# An antibody Fv against a DUF3828 domain-containing protein

The target is a DUF3828 domain-containing protein from Hafniaceae: MIKILLLLTITLLTGCTSSNKNPAEQVANFYHFYLNTPNTFDGSVSLQPYLEKQTFDQLQKIAKEPEPDTLDADYFTQSQDIGSSWSTHIAVSAPTPAIGGITVEVTLGAANDIQQHLILWLVWQDGWKITRVQGDNEQFLYR

The starting Fv, with its heavy (HC) and light (LC) chains each numbered sequentially: VH: QVQLQESGPGLVKPSQTLSLTCSFSGFSLSRSDRTVGWIRQPSGKGLEWLAYIRSDGRKQYNPSLKSRLTISKDTSKNQVSLKITSVTAADTAVYFCARLKRGALGYWGQGTLVTVSS VL: DIQMTQSTSSLSASVGDRVTITCRASQRIYPSLAWYQQKPGKAVKLLIYYITKLDSGVPSRFSGSGSGTDYTLTISSLQQEDFATYFCQQNEDEGPTFGQGTKLEIK

Here is the predicted structure of the unmutated complex.
Amino acid sequence: MIKILLLLTITLLTGCTSSNKNPAEQVANFYHFYLNTPNTFDGSVSLQPYLEKQTFDQLQKIAKEPEPDTLDADYFTQSQDIGSSWSTHIAVSAPTPAIGGITVEVTLGAANDIQQHLILWLVWQDGWKITRVQGDNEQFLYR
Amino acid sequence: QVQLQESGPGLVKPSQTLSLTCSFSGFSLSRSDRTVGWIRQPSGKGLEWLAYIRSDGRKQYNPSLKSRLTISKDTSKNQVSLKITSVTAADTAVYFCARLKRGALGYWGQGTLVTVSS
Amino acid sequence: DIQMTQSTSSLSASVGDRVTITCRASQRIYPSLAWYQQKPGKAVKLLIYYITKLDSGVPSRFSGSGSGTDYTLTISSLQQEDFATYFCQQNEDEGPTFGQGTKLEIK
Repeated sequence: MIKILLLLTITLLTGCTSSNKNPAEQVANFYHFYLNTPNTFDGSVSLQPYLEKQTFDQLQKIAKEPEPDTLDADYFTQSQDIGSSWSTHIAVSAPTPAIGGITVEVTLGAANDIQQHLILWLVWQDGWKITRVQGDNEQFLYR
Repeated sequence: QVQLQESGPGLVKPSQTLSLTCSFSGFSLSRSDRTVGWIRQPSGKGLEWLAYIRSDGRKQYNPSLKSRLTISKDTSKNQVSLKITSVTAADTAVYFCARLKRGALGYWGQGTLVTVSS
Repeated sequence: DIQMTQSTSSLSASVGDRVTITCRASQRIYPSLAWYQQKPGKAVKLLIYYITKLDSGVPSRFSGSGSGTDYTLTISSLQQEDFATYFCQQNEDEGPTFGQGTKLEIK
């Protein structure tokens, strides 16, 4: 009885902590959420659990601009268009050490489709949090 | 402010190549996140996308027209060009250039009429 | 290739009316649906991007909604300047495709 209850509790905590403490899994979970949740864009409040605080606050500020000139394409895909396989084909590399945190490489799209290649920068902020998205055509959050 | 303006020949004979130029101001293709495209509209009809060119040089074409289309850019002149080979009367339309903004065509030129007639 | 269908080619309405214009995709489209306004002899104007987001300077009487294959543009209280042709557009897959347009005319 006690051993079974402990296993169930550990399983629930491991599920929660593994997504937040594993940077590659956190990034994969982010893109599954981002690309499969209707009406989600880079200014959505629902992104708050995935983003470093300053990055989230800056994206909220950009979303309220009278002229939306800071970001011209979607920030998290760095693209004006979205491939039809991107929501179901998300590949994330093992993390690489970087100044202040880590990076992971993300590939969106099936091998036989148009693909997007991204580098995500993460920092530890009570869990791994996204602070920067870099594509071939990087957009900058600060002007 | 962002502005785009099309220029073209007005009249083109069948079988010739139609050449169009989009001149723009208020932005540059030196930024890597920009995309300019061409859209046409036959009289009294809907809109047909022709091509995109990105600031990094990546190009996309309408698959039904791809064999006849060439899009190019001159970043230093703030210009994008489109060529359509082997034109017929079906290519008579108003031609627009436009720039993408948040995945939509946010800025449009006034359009230029091209008539294909002998 | 994703086909966009606006089943109504023409609507008649009066100033002050609430108007809805519909658009259907041939398959599920992902978040990039836009609405455009065109008046005769004029450049096309973006109204709505990402299904629901108003472009800068677009009056709040315009709204967009929908998901999956079914999308609507709503004008909550029609004004004289709103009589125009309206197009929906998707921008996924192999480039953008447009609906045929819905012309909104004075009753």

All structures and outcomes here are computed predictions, untested by experiment.

## CDR-H1 and the light-chain loops

The first variant has serine in place of HC Asp33 and tryptophan in place of HC Arg34. The aspartate grazes target Asp72, Gln80 and Asn137, while the arginine lies against Asp72 in a salt bridge. I'd call the pair a loser for predicted binding, and the starting design remains the current lead. No reliable bound structure emerges. Losing the salt bridge is a plausible cause, though the edits cannot be separated.

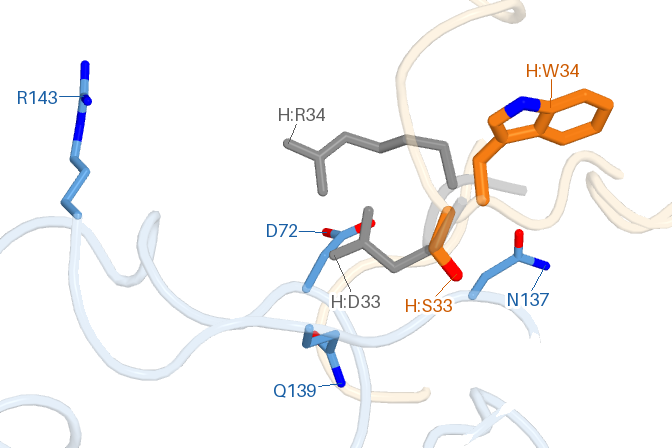
Serine and tryptophan in place of HC Asp33 and Arg34, with old side chains gray, new ones orange, and target Asp72, Asn137, Gln139 and Arg143 blue. In every panel, a dashed line is a polar contact in that particular model; the text counts only contacts that most of the models share.

Next comes valine in place of LC Ile51, a CDR-L2 residue resting on target Asn39. Predicted binding resembles that of the current lead, which stays. Valine, one carbon smaller, hardly reaches Asn39, suggesting that this contact contributes little.

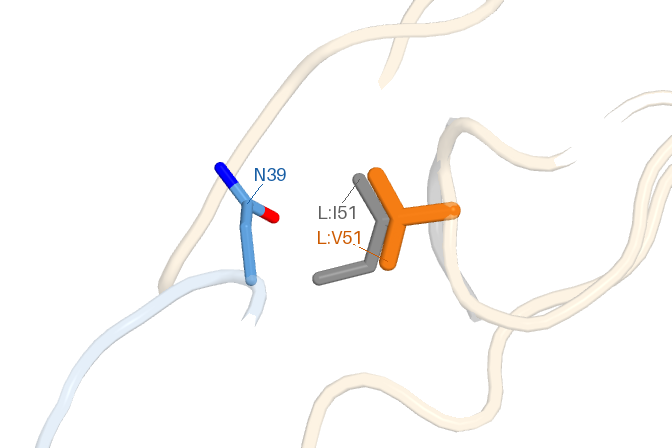
Valine in place of LC Ile51, with target Asn39.

In CDR-L1, lysine goes in place of LC Pro31, which has no consistent contact with the target. The edit is predicted to favor complex formation greatly, and this variant becomes the current lead. The lysine forms a hydrogen bond to target Tyr34 and a salt bridge to Asp74. Its long, positively charged side chain probably helps by reaching polar partners that proline cannot engage.

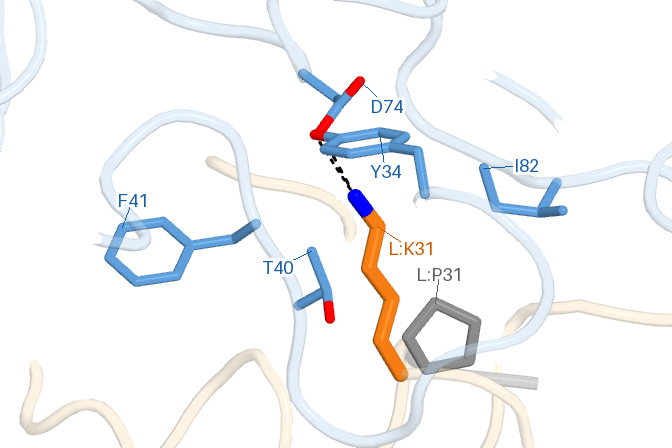
Lysine in place of LC Pro31, with target Tyr34, Thr40, Phe41, Asp74 and Ile82.

Isoleucine in place of LC Ser56 is paired with valine in place of LC Asn91. The serine, in CDR-L2, hydrogen-bonds to target Glu67, and the asparagine, in CDR-L3, brushes target Gln80, Asp81 and Ile82. This variant falls far short of the current lead in modelled binding. Isoleucine meets target Pro66 and valine meets Asp81, while LC Lys31 trades its bonds to the target's Tyr34 and Asp74 side chains for backbone contacts. The new packing apparently cannot repay the lost polar interactions.

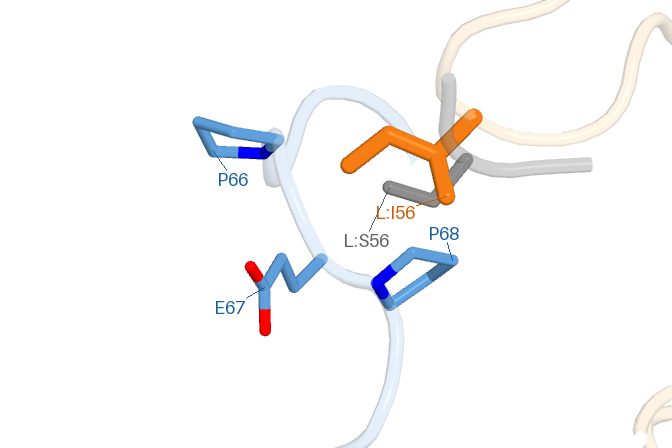
Isoleucine in place of LC Ser56, with target Pro66, Glu67 and Pro68.

Also in CDR-L3, aspartate goes in place of LC Glu92, which skims target Ile82, Gly83 and Ser84. The variant is expected to bind about as strongly as the current lead and is not kept. The shorter acid only grazes target Asp81 and Ile82, and LC Tyr30 exchanges contacts with target Tyr34 and Leu35 for Ser87. Neither acidic side chain seems to contribute much.

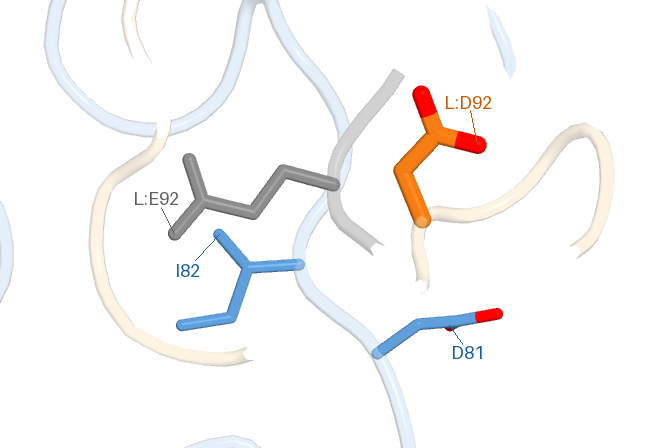
Aspartate in place of LC Glu92, with target Asp81 and Ile82.

Aspartate in place of LC Glu92 returns alongside tyrosine in place of LC Asp93, which touches and hydrogen-bonds to target Ser84. Computed binding moves sharply upward, and both edits enter the current lead. LC Tyr93 lies against target Ile82 and Ser84, and LC Asp92 forms a backbone-to-backbone hydrogen bond with target Ile82. Since the edit at LC 92 is neutral alone, the aromatic ring probably drives the gain by covering a hydrophobic side chain, although the two may cooperate.

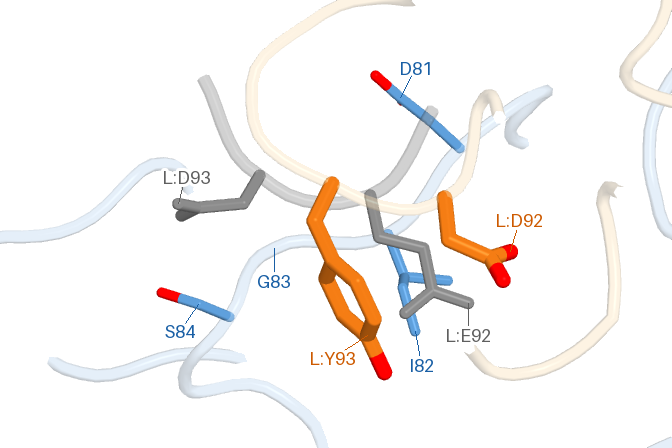
Aspartate and tyrosine in place of LC Glu92 and Asp93, with target Asp81 through Ser84.

## Around target Asp72 and Gln80

The next variant has asparagine in place of HC Asp33 and histidine in place of LC Tyr50. The aspartate now touches target Gln139 and sits near the like charge of Asp72, while the CDR-L2 tyrosine leans on target Phe41. I'd call this pair a heavy loss for predicted binding. The asparagine gains hydrogen bonds to target Gln78, Gln80 and Asn137, but histidine scarcely reaches Phe41, and LC Lys31 and Lys53 also lose contact with that ring. Uncovering it may outweigh the polar gains.

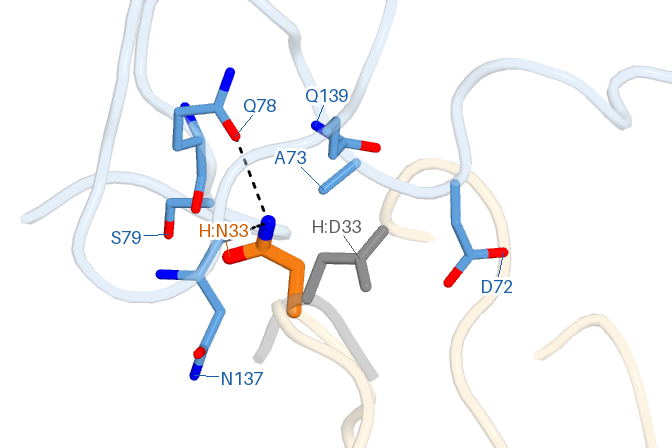
Asparagine in place of HC Asp33, with target Asp72, Ala73, Gln78, Asn137 and Gln139.

Aspartate in place of LC Asn91 comes with isoleucine in place of LC Tyr93. The asparagine lightly contacts target Gln80 and Asp81, and the tyrosine covers Ile82 and Ser84. Predicted binding trails that of the current lead by a wide margin, and the model cannot place the binder with confidence. A new negative charge near target Asp81, the missing ring, or both could be responsible.

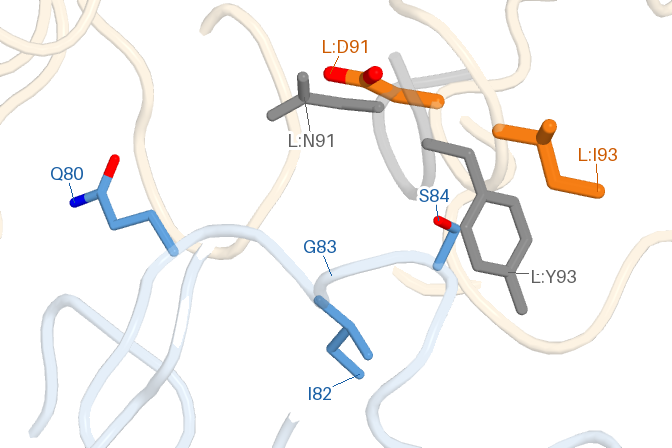
Aspartate and isoleucine in place of LC Asn91 and Tyr93, with target Gln80, Ile82, Gly83 and Ser84.

In CDR-H3, histidine goes in place of HC Arg102. The arginine forms a salt bridge with target Asp42, lies along Leu71 and Asp72, and hydrogen-bonds to the backbone of Asp72 and Ala73. The edit is predicted to disfavor complex formation strongly. No dependable structure results, but a short, mostly neutral histidine seems unable to span these partners.

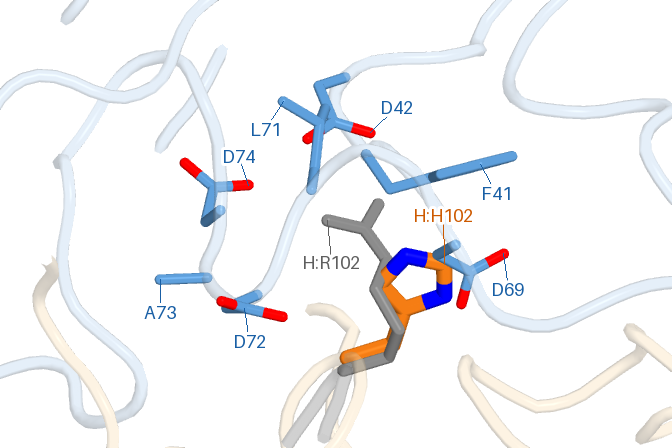
Histidine in place of HC Arg102, with target Asp42 and Leu71 through Asp74.

Lysine in place of the same HC Arg102 presents a different positive group to those partners. The binder carrying it greatly underperforms the current lead in modelled binding. Lysine keeps the salt bridge to target Asp42 and the backbone bond to Asp72, but loses the Ala73 bond and the packing against Asp72. LC Lys31 also loses its bond to target Tyr34. Charge alone appears insufficient without arginine's broad guanidinium group and its several hydrogen-bond donors.

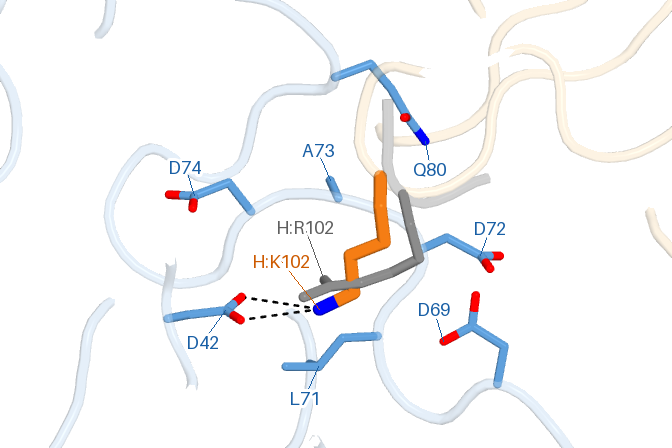
Lysine in place of HC Arg102, with target Asp42, Leu71, Asp72 and Ala73.

Phenylalanine goes in place of LC Asn91, which sits at the edge of target Gln80 and Asp81. This variant is expected to bind much less strongly than the current lead. The ring merely brushes Gln80, while LC Lys31, Ile51 and Asp92 lose contacts with target Phe41, Asn39 and Ile82, respectively. Its bulk may unsettle the light-chain loops. As the valine and aspartate variants also fare poorly, albeit with second edits, a small, neutral, polar residue seems to suit this site.

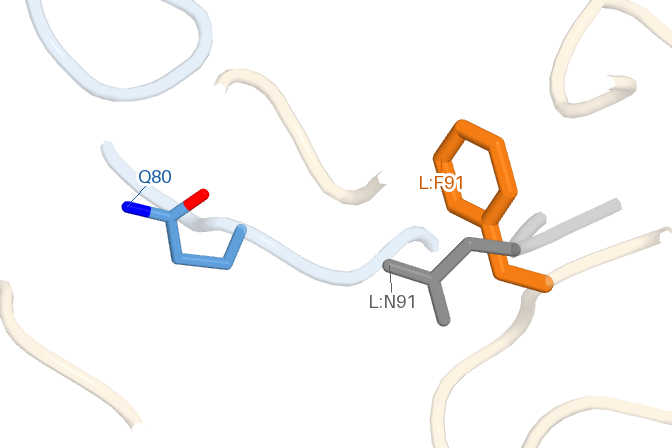
Phenylalanine in place of LC Asn91, with target Gln80.

Glutamate in place of HC Asp33 lengthens the acid beside target Asp72 and Gln139. Per the model, binding moves neither clearly up nor down, and the current lead stands. The glutamate rests on target Ala73 and no longer crowds Asp72, which suggests that the like-charge contact costs little.

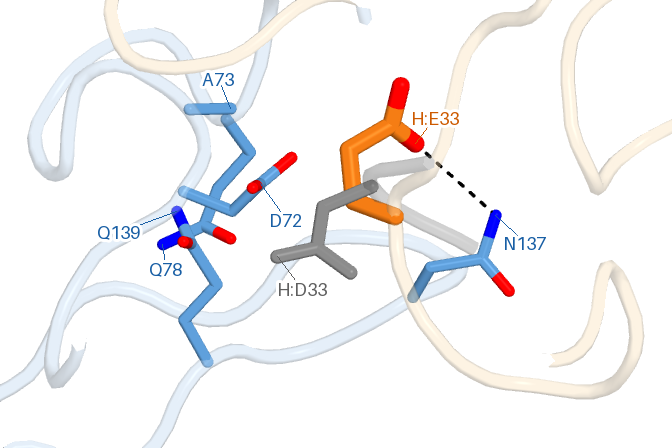
Glutamate in place of HC Asp33, with target Asp72, Ala73 and Gln139.

## CDR-H3 and the surrounding loops

Glycine in place of HC Lys101 is combined with phenylalanine in place of LC Tyr93. The CDR-H3 lysine forms a salt bridge with target Glu67, and the tyrosine lies over Ile82 and Ser84. I'd call the combination a loser for predicted binding. Phenylalanine preserves the packing and adds target Gly83, but glycine makes only faint contacts, and HC Arg99 loses its salt bridge to target Asp72. The contacts point toward the two lost ion pairs, though neither edit is tested alone.

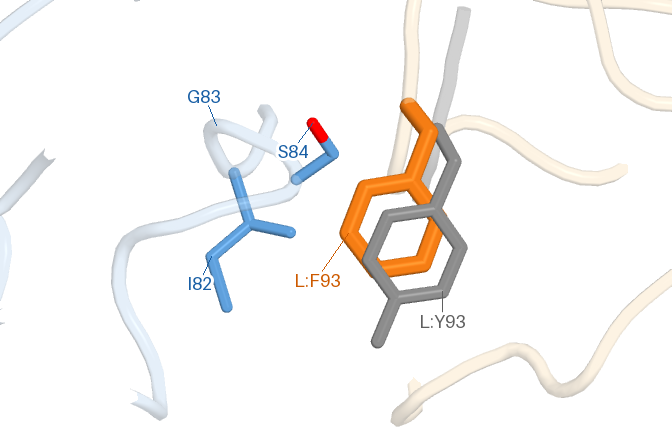
Phenylalanine in place of LC Tyr93, with target Ile82, Gly83 and Ser84.

Another variant has histidine in place of HC Thr35, a CDR-H1 residue just reaching target Gln80, and arginine in place of HC Lys101, the partner of target Glu67. Its predicted binding surpasses that of the current lead, and both edits are carried forward. Histidine settles against target Gln80, arginine rests on Pro68 without the salt bridge, and HC Asp33 gains hydrogen bonds to target Ser79 and the Gln80 backbone. A closer fit around Gln80 may explain the gain, but the credit belongs to the pair.

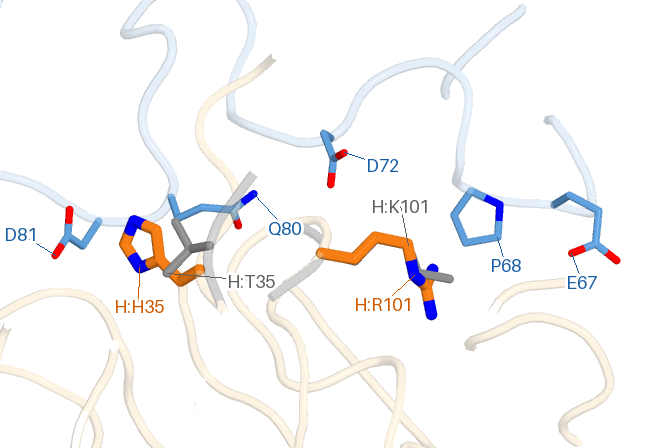
Histidine and arginine in place of HC Thr35 and Lys101, with target Glu67, Pro68 and Gln80.

Lysine in place of HC Leu100 accompanies threonine in place of LC Asp92. The CDR-H3 leucine presses on target Gln80, and the aspartate shares a backbone hydrogen bond with Ile82. Together the edits are predicted to disfavor complex formation. Lysine keeps the Gln80 contact and adds a salt bridge to target Asp81, but the Ile82 bond disappears, as does the hold of HC Asp33 on target Ser79. The added ion pair apparently fails to offset these losses.

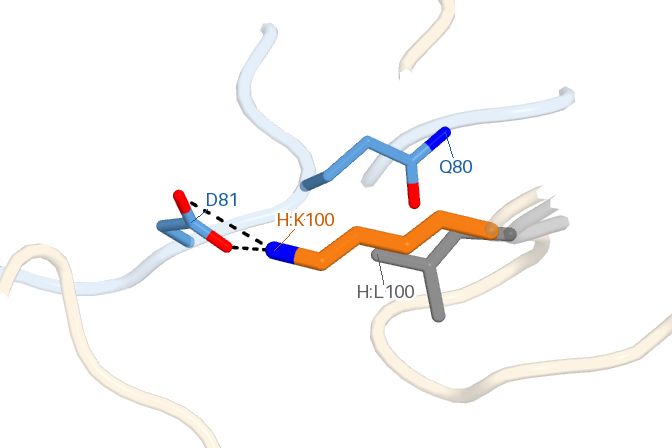
Lysine in place of HC Leu100, with target Gln80 and Asp81.

In CDR-L1, tyrosine goes in place of LC Ser32, which lightly touches target Gln80. This variant performs far below the current lead in modelled binding and yields no trustworthy bound structure. Contacts therefore cannot explain the result, though there may be no room for a large ring.

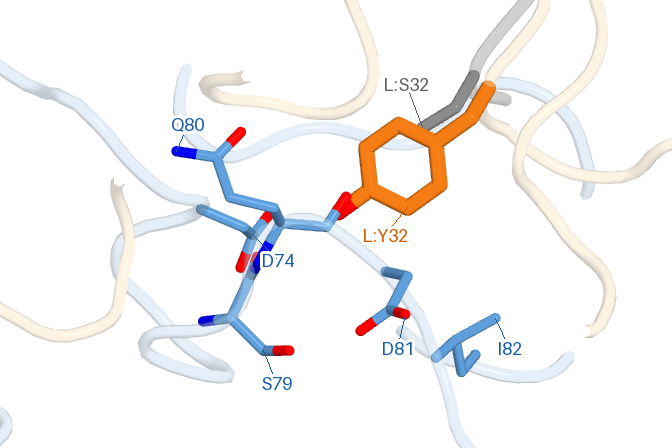
Tyrosine in place of LC Ser32, laid onto the current lead's pose, with target Asp74 and Ser79 through Ile82.

Tyrosine in place of HC Arg54 is paired with tryptophan in place of LC Tyr49. The CDR-H2 arginine forms a salt bridge with target Asp81, and the framework tyrosine rests on Pro68. The variant is expected to bind far less strongly than the current lead. The new tyrosine meets target Gln80, the tryptophan finds no stable contact, and HC Asp33 shifts from target Ser79 and Gln80 toward Asp72. Losing both original contacts probably outweighs new ones, including a salt bridge from HC Arg101 to target Asp69.

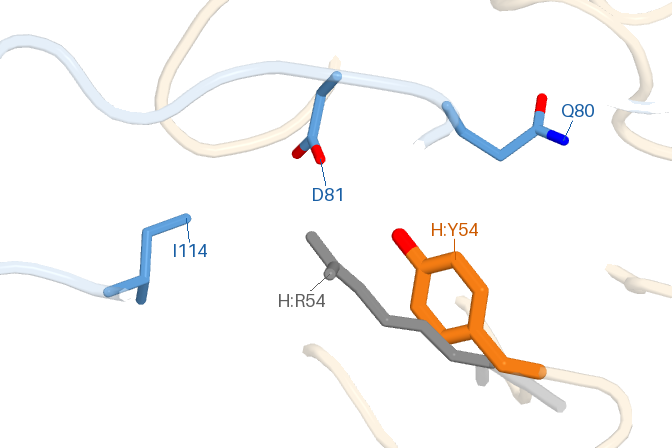
Tyrosine in place of HC Arg54, with target Gln80, Asp81 and Ile114.

## The whole interface

The best design carries HC His35 and Arg101 with LC Lys31, Asp92 and Tyr93. Its interface is modelled with confidence, and its predicted binding far exceeds that of the start.

Its sequence is: VH: QVQLQESGPGLVKPSQTLSLTCSFSGFSLSRSDRHVGWIRQPSGKGLEWLAYIRSDGRKQYNPSLKSRLTISKDTSKNQVSLKITSVTAADTAVYFCARLRRGALGYWGQGTLVTVSS VL: DIQMTQSTSSLSASVGDRVTITCRASQRIYKSLAWYQQKPGKAVKLLIYYITKLDSGVPSRFSGSGSGTDYTLTISSLQQEDFATYFCQQNDYEGPTFGQGTKLEIK

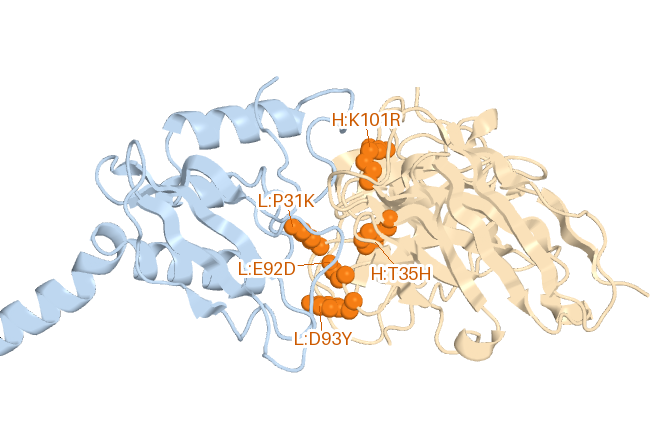
The final complex, with the target pale blue, the binder pale orange, and side chains that differ from the start as orange spheres.

The predictions favor positive side chains matched to the target's acidic loops: HC Arg34 and Arg99 at Asp72, HC Arg54 at Asp81, LC Lys31 at Asp74, and HC Arg102 at Asp42, where even lysine is a poor substitute. They also favor rings over the target's nonpolar patches, with LC Tyr93 on Ile82, LC Tyr50 on Phe41 and LC Tyr49 on Pro68. HC His35 and Arg101 are favored as a pair, packing against target Gln80 and Pro68.

Conservative edits at HC 33, LC 51 and LC 92 appear tolerated. The predictions argue against bulky rings at LC 32 and LC 91, and against giving up established salt bridges, hydrogen bonds or the cover on target Phe41 in exchange for new contacts elsewhere.